# Mutating a minibinder against DNA polymerase III subunit chi

The starting design was an 87-residue minibinder that lay across DNA polymerase III subunit chi from Chlamydiia, touching it with a long loop and two helices.

Target sequence: MQKPNIIFIPVFSNQQKLGSICHYIQHHFEVGDNVLVVAPNEQATRYIDELLWKFSPESFLPHIASNTPSSEKVVITSVAQNLNQALVLINLCAEVSPIAEHFNVVYELYDQTHPEKLAQSQRRQQIYTSKQFTIVHSAALK

Starting binder: GPKIRLLAPKPGFDIDDYDESNFEDVDIWSNQDPDKIADRIIKILKKYGEEKEIVAAKLYDKLRRRAPNMKEEDLEKIRERLIEYLK

The predicted pose of the binder on its target:
């Protein structure tokens, strides 16, 4: 079974963090991919839901916040379950996703906005390294 | 209603700490060219099959909610463009 590519997105501010999340969701939607975004709780799910309606005036990015299966191409959820047959995972949780190996691409935040967030990011990277996943760090968005 | 600060919270903010009630409604659509708006929606709809009509209705409703000051003639132009595309 082929392991996913793990892409760590360096972020140095909260605005850059939010912009990067929206950018990669939009990018994969534009190229025809289904995207699953897993957030740590329902409050975070609702925040991303609202953010996607507001992050760009030119974006009409269809999505749904749901913890049950959906046919939407972009699903924001707080459960570690592939609800929309996505091959792209965006992990917003502190821990490595238990379903990460079932995706072709997994996006992780390399979160340098706070020492605790950086430590969490380094632990996720160590776990992927110990499991011999391919890891790439993307360029920082401006 | 009161203006809410930008989505640039304090350093160290986690996504789950943000109160969604602080999002402001900004009407950035009402002064845009309705043909360009229709073009963007149609570009999105091309990614859908049988469900195009449902998605179109969802996006049009979202537009109306986010652009309460849009002229009715511009909304009608957008609606006509979407209907023609979906025929």
């Amino acid at each position: 079974m082929q392991k996913p590519n793990i892409i760590f997105i360096p972020v140095f501010s909260n605005q850059q963090k939010l912009g990067s999340i929206c950018h990669y969701i939009q990018h994969h939607f534009e190229v025809g991919d289904n995207v699953l975004v897993v957030a740590p709780n329902e409050q975070a799910t609702r925040y991303i839901d609202e953010l996607l309606w507001k992050f760009s005036p030119e974006s009409f990015l269809p999505h749904i916040a749901s913890n049950t299966p959906s046919s939407e191409k972009v699903v924001i959820t707080s459960v570690a379950q592939n609800l929309n047959q996505a091959l792209v995972l965006i992990n917003l949780c502190a821990e490595v996703s238990p379903i990460a190996e079932h995706f072709n691409v997994v996006y992780e935040l390399y979160d340098q906005t706070h020492p605790e967030k950086l430590a969490q990011s380094q632990r996720r990277q160590q776990i992927y390294t110990s499991k011999q996943f391919t890891i790439v760090h993307s360029a920082a968005l401006k | 209603g009161p203006k809410i600060r930008l989505l640039a919270p304090k350093p160290g903010f986690d996504i789950d700490d943000y109160d969604e009630s602080n999002f402001e409604d900004v009407d950035i659509w009402s002064n845009q060219d309705p043909d360009k708006i229709a073009d963007r929606i149609i570009k999105i709809l091309k990614k859908y099959g049988e469900e195009k009509e449902i998605v179109a209705a969802k996006l049009y409703d979202k537009l109306r909610r986010r652009a309460p000051n849009m002229k009715e003639e511009d909304l009608e132009k957008i609606r006509e463009r979407l209907i023609e595309y979906l025929k």

The binder's loop ran past the target's Tyr47, Lys54 and Lys117, while its helices met the target's Phe29, Trp53, Phe60 and Pro62. All structures and effects here came from computation, with no experimental measurement. Each trial mutated the incumbent, the leading binder at that point, and was compared with it.

## Trial 1: L7I

L7I was predicted to leave binding about the same, so the incumbent stayed. The loop leucine had only grazed the target's Tyr47, and isoleucine made no lasting contact, suggesting little was at stake here.

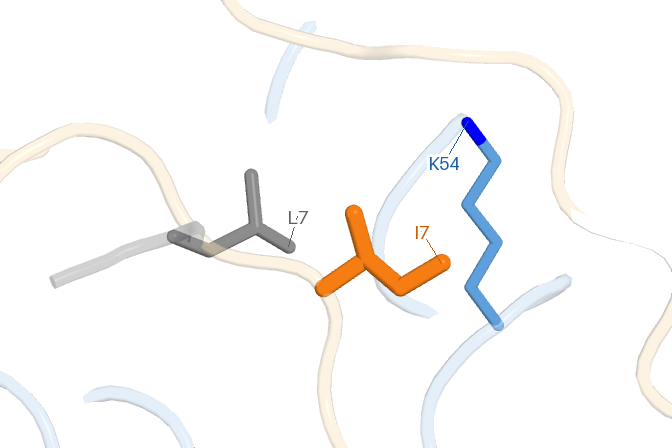
L7I near the target's Lys54, with the old binder overlaid on the new pose, the old side chain gray, the new one orange and target residues blue. Throughout, dashed lines are the polar contacts of just the one model drawn; only those that persist from model to model count as bonds in the text.

## Trial 2: P9L and R40I

P9L with R40I was predicted to diminish binding and was dropped. The binder's Pro9 had rested against the target's Asn14, and Arg40, in the first helix, against the target's Glu58. The variant could not be placed reliably. Losing either proline's rigidity or arginine's charge might have been responsible.

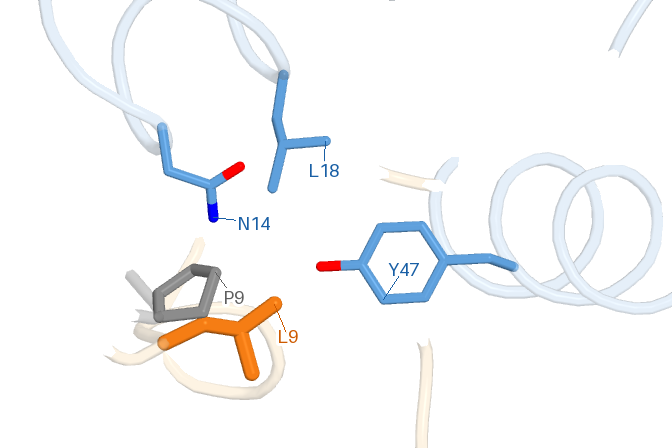
P9L with the target's Asn14, Leu18 and Tyr47.

## Trial 3: K62Q

K62Q was predicted to boost binding greatly, giving a new incumbent. In the second helix, glutamine leaned on the target's Trp53, as lysine had. The binder's Phe23 gained contact with the target's Leu51, while the loop lost a hydrogen bond to the target's Asn14 and contact with its Leu92. A neutral but polar side chain may suit this aromatic edge, though the contacts did not explain so large a gain.

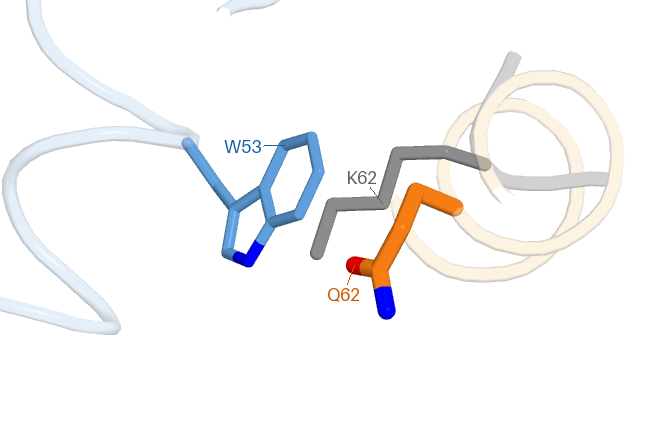
K62Q beside the target's Trp53.

## Trial 4: D16E and E20D

Predicted binding hardly moved with D16E and E20D, and neither was kept. In the loop, the longer Glu16 retained contact with the target's Pro40, adding a backbone hydrogen bond to its Asn41 and a salt bridge to its Lys117. The shorter Asp20 lost the salt bridge to the target's Arg46. Gain and loss may have cancelled.

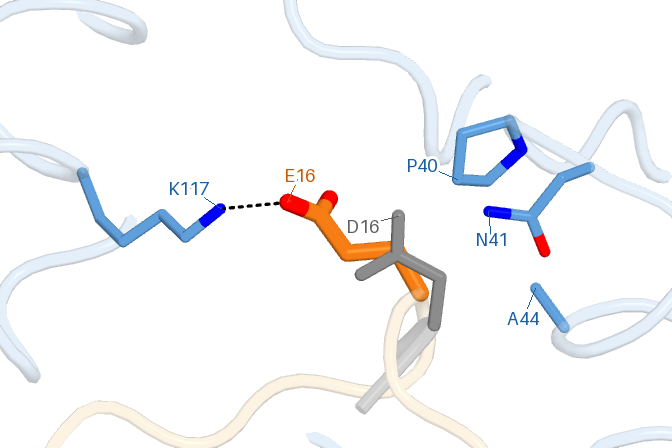
D16E among the target's Pro40, Asn41, Ala44 and Lys117.

## Trial 5: I44E and K58Y

Together, I44E and K58Y were predicted to diminish binding sharply and were discarded. The binder's Ile44, in the first helix, had nestled against the target's Phe29, Phe60 and Pro62. Its Lys58, in the second, had touched the target's Trp53, hydrogen-bonded to the His63 backbone and paired with Glu72. No dependable pose emerged. Putting a charge on a hydrophobic patch and removing a salt bridge were both plausible causes.

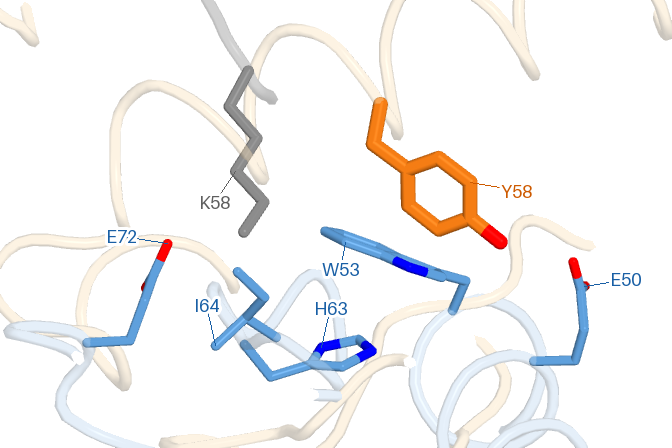
K58Y overlaid on the earlier pose, near the target's Trp53, His63 and Glu72.

## Trial 6: P2F and R40K

P2F and R40K were predicted to diminish binding severely, leaving the incumbent in place. The binder's Pro2 had no regular partner, but its Arg40 had formed a salt bridge with the target's Glu30 and a hydrogen bond to the Glu58 backbone. The variant's placement was uncertain. Lysine may be unable to bridge both sites, although P2F could also have contributed.

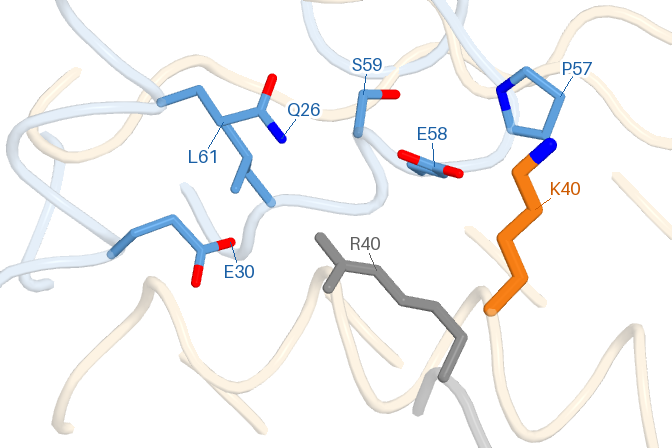
R40K overlaid on the earlier pose, near the target's Glu30, Glu58 and Ser59.

## Trial 7: D14L and F23I

The loop mutations D14L and F23I were predicted to boost binding, and both were carried forward. Leu14 gave up aspartate's salt bridge with the target's Lys117. Ile23 kept phenylalanine's contacts with the target's Tyr47 and Glu50 but lost Leu51 and Lys54. Meanwhile, the binder's Tyr18 gained contact with the target's Ala44 and Ile48. The loop may have settled better, but neither mutation could be credited alone.

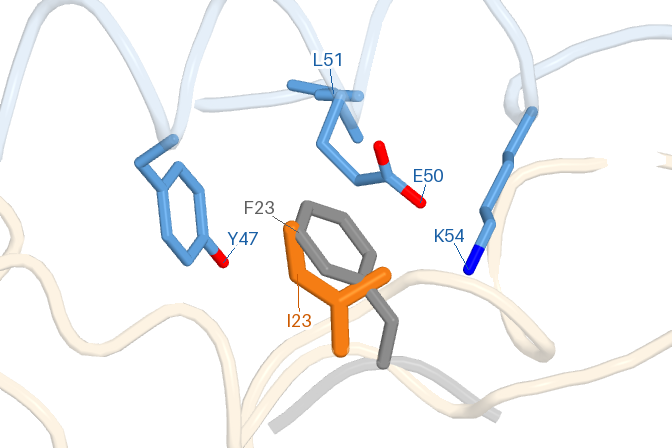
F23I with the target's Tyr47, Glu50, Leu51 and Lys54.

## Trial 8: I28H and Q62K

A large predicted loss of binding followed I28H and Q62K, which were not retained. In the loop, His28 preserved isoleucine's contacts with the target's Lys54, Ser56 and Pro57 and added a hydrogen bond to the Lys54 backbone. Lys62 touched the target's Trp53 but not Phe60, whereas glutamine had by now reached both. Since this reversed trial 3, lysine was the likelier cause, though histidine was not cleared.

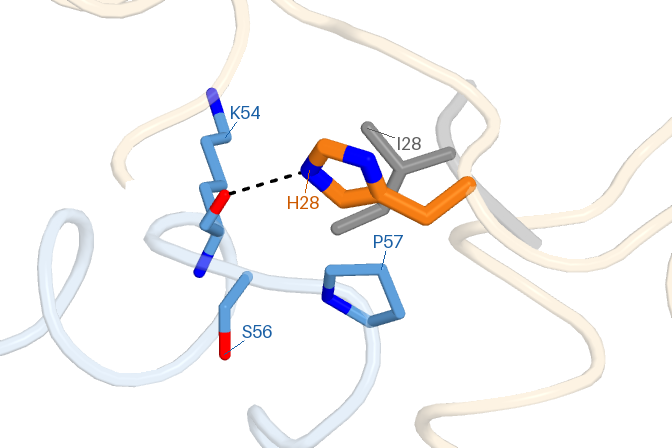
I28H against the target's Lys54, Ser56 and Pro57.

## Trial 9: R40F

R40F alone was predicted to diminish binding greatly and was set aside. Arginine had paired with the target's Glu30 and hydrogen-bonded to the backbone of its Glu58 and Ser59. Phenylalanine can do neither, and the variant found no convincing pose. Together with the isoleucine and lysine variants, this suggested that the site favors arginine's long reach and multiple hydrogen-bond donors.

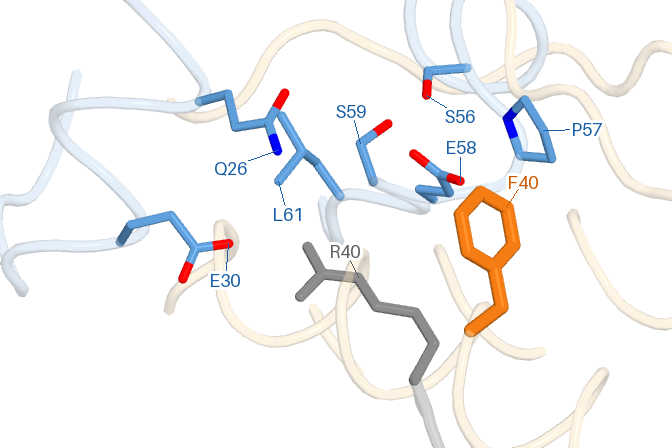
R40F overlaid on the earlier pose, near the target's Glu30, Glu58 and Ser59.

## Trial 10: D19W and Q62L

D19W with Q62L was predicted to diminish binding steeply, and the incumbent stood. The binder's loop residue Asp19 had only brushed the target's Gln43 and Tyr47, while its Gln62 had lain against the target's Trp53 and Phe60. The new complex could not be modelled with confidence. Tryptophan may have crowded the loop, or leucine may have lacked glutamine's useful polarity.

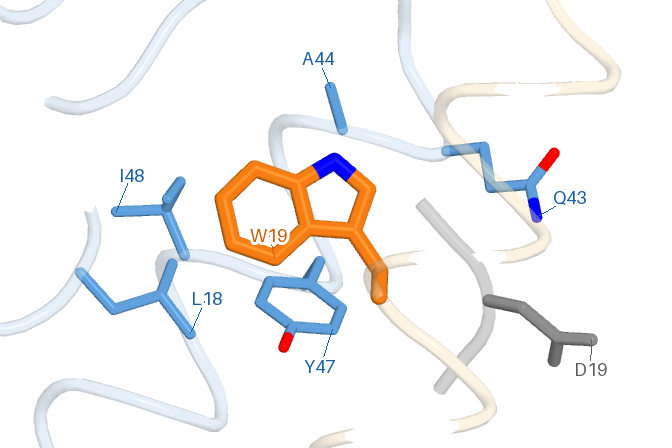
D19W overlaid on the earlier pose, near the target's Gln43, Ala44 and Tyr47.

## Trial 11: K58R

Though conservative, K58R was predicted to diminish binding and was dropped. Arginine kept the salt bridge to the target's Glu72 but lost lysine's contact with Trp53 and hydrogen bond to the His63 backbone. The binder's Asp25 also lost its salt bridge to the target's Lys54. Positive charge was apparently not enough, and lysine's compact tip may fit this site better.

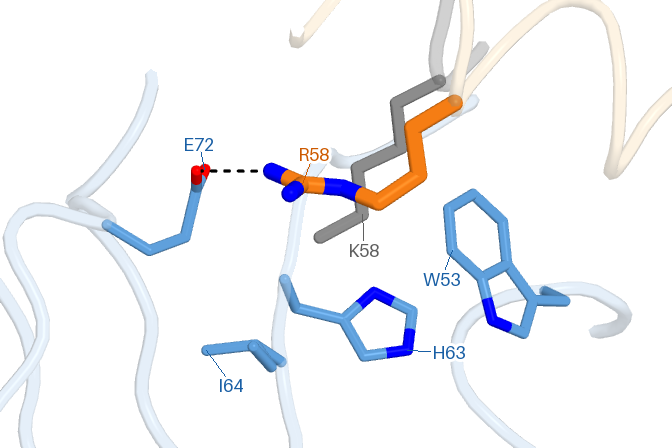
K58R among the target's Trp53, His63, Ile64 and Glu72.

## Trial 12: L14D and R66H

L14D and R66H were predicted to boost binding, and this variant became the incumbent. The restored Asp14 formed salt bridges with the target's Lys17 and Lys117. In the second helix, Arg66 had touched the target's Trp53 and paired with Glu50, but sat near the like charge of Lys54. Histidine gave up that salt bridge and lay against both Trp53 and Lys54. Better charge matching at either site could explain the gain.

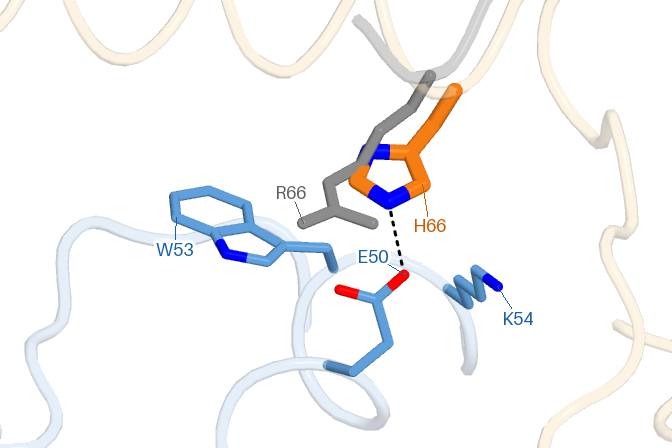
R66H beside the target's Glu50, Trp53 and Lys54.

## Trial 13: E20P and R65K

E20P and R65K left predicted binding essentially unchanged and were not adopted. Pro20 traded glutamate's salt bridge with the target's Arg46 for contact with its Gln43, Arg46 and Tyr47. In the second helix, Lys65 only skimmed the target's Glu50, as arginine had. As in trial 4, the salt bridge from binder position 20 seemed replaceable.

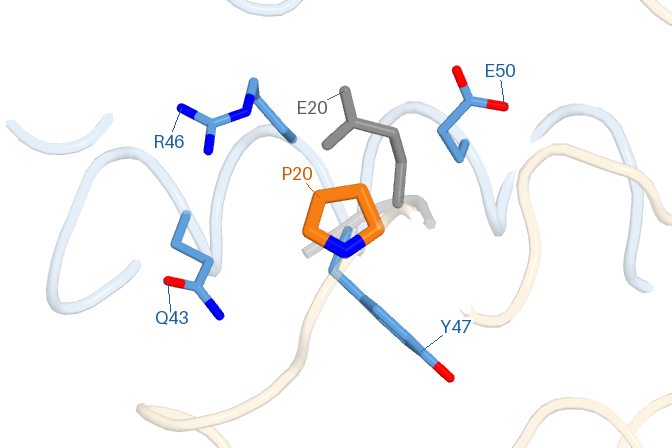
E20P with the target's Gln43, Arg46 and Tyr47.

## Trial 14: I4M and V55L

The pair I4M and V55L was predicted to diminish binding greatly and was discarded. Binder position 4 had no stable contact in either form, and in the second helix Leu55 touched the target's Pro62, as valine had. Elsewhere, some contacts formed, but the binder's Asp25, Arg40 and Gln62 each lost an interaction. Leucine's extra bulk may have nudged the helices, though the local contacts offered no clear explanation.

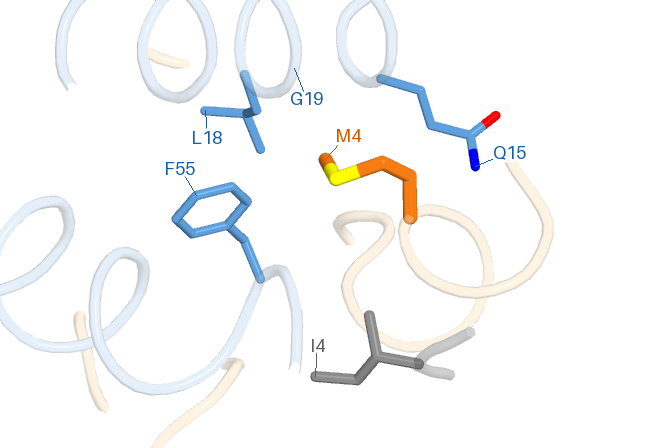
I4M with the old binder overlaid on the new pose, near the target's Gln15, Leu18 and Phe55.

## Trial 15: Y48W

Y48W was predicted to diminish binding by a wide margin, so tyrosine stayed. Just past the first helix, both rings touched the target's Phe29, Pro62 and Lys73. With tryptophan, the binder's Ile41 and Ile44 gained contact with the target's Phe60, but its Gln62 lost that contact and its Arg40 lost the hydrogen bond to the target's Glu58. The larger ring may have unsettled its neighbors, much as suspected in trial 14.

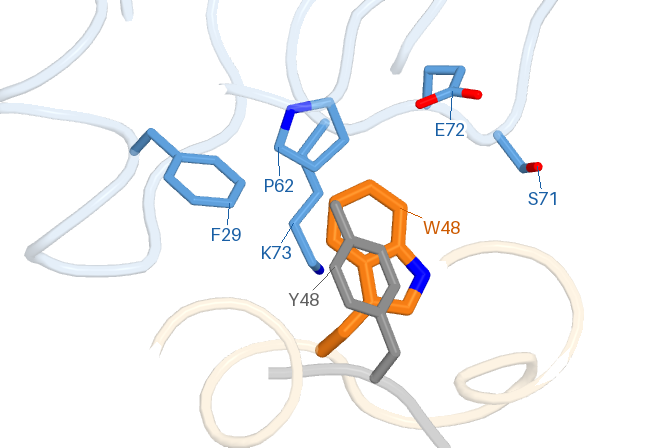
Y48W against the target's Phe29, Pro62 and Lys73.

## Trial 16: K3Y and L63K

K3Y and L63K were predicted to diminish binding heavily and went no further. The binder's Lys3 had no consistent partner, and its Leu63, in the second helix, had lightly touched the target's Phe60. No trustworthy pose resulted. A charge there might disturb the hydrophobic patch or the binder's own core, but the mutations were not separated.

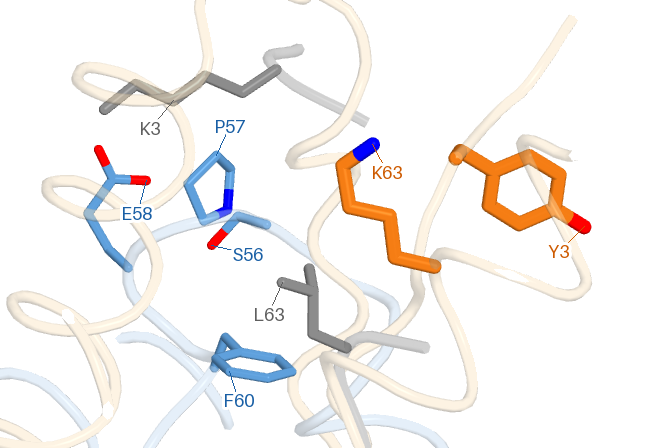
K3Y and L63K overlaid on the earlier pose, with the target's Pro57, Glu58 and Phe60.

## Trial 17: Y18D and I23Y

With Y18D and I23Y, binding was predicted to stay about level, and the incumbent remained. The binder's Tyr18 had touched the target's Tyr47, and its Ile23 the target's Tyr47, Glu50, Leu51 and Lys54. Neither replacement held a contact. The pose shifted, and the binder's Phe13 left the target's Asn14 and Tyr47 for Lys17, Ile21 and Ile48, perhaps compensating.

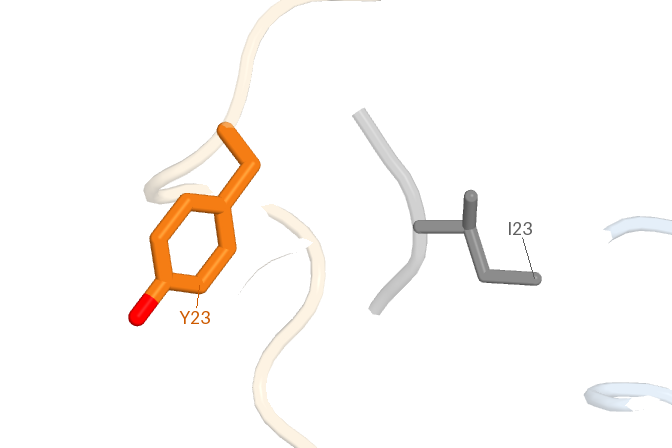
I23Y with the old binder overlaid on the new pose and no target residue close enough to draw.

## What the target wants from a binder

The best design overall came from trial 12. It carried F23I, K62Q and R66H, had a confidently modelled interface, and was predicted to bind far better than the start.

Final binder: GPKIRLLAPKPGFDIDDYDESNIEDVDIWSNQDPDKIADRIIKILKKYGEEKEIVAAKLYDQLRRHAPNMKEEDLEKIRERLIEYLK

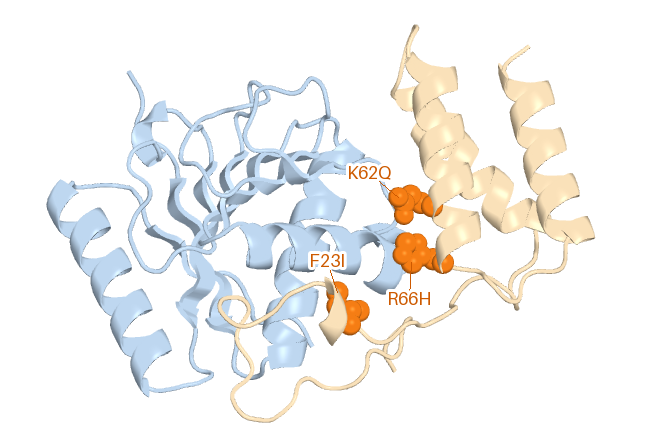
The final complex, with the target pale blue, the binder pale orange and side chains differing from the start as orange spheres.

The predictions favored a hydrophobic center, with the binder's Trp29, Ile44, Tyr48, Val55 and Leu59 covering the target's Phe29, Trp53, Pro57, Phe60 and Pro62. Around it, single mutations supported three polar choices in the binder: Arg40 toward the target's Glu30 and Glu58 backbone, Lys58 toward its His63 and Glu72, and Gln62 against its Trp53 and Phe60.

With less certainty, since they arrived in pairs, the predictions favored Asp14 facing the target's Lys17 and Lys117, Ile23 beside its Tyr47, and His66 beside its Lys54. The loop was the more forgiving region, tolerating some changes at binder positions 7, 16, 18, 20 and 23.

The predictions argued against replacing the binder's Arg40 or Lys58, even with the same charge, and against enlarging Tyr48 or restoring Lys62. More tentatively, they discouraged charges at binder positions 44 and 63 and added bulk at 55.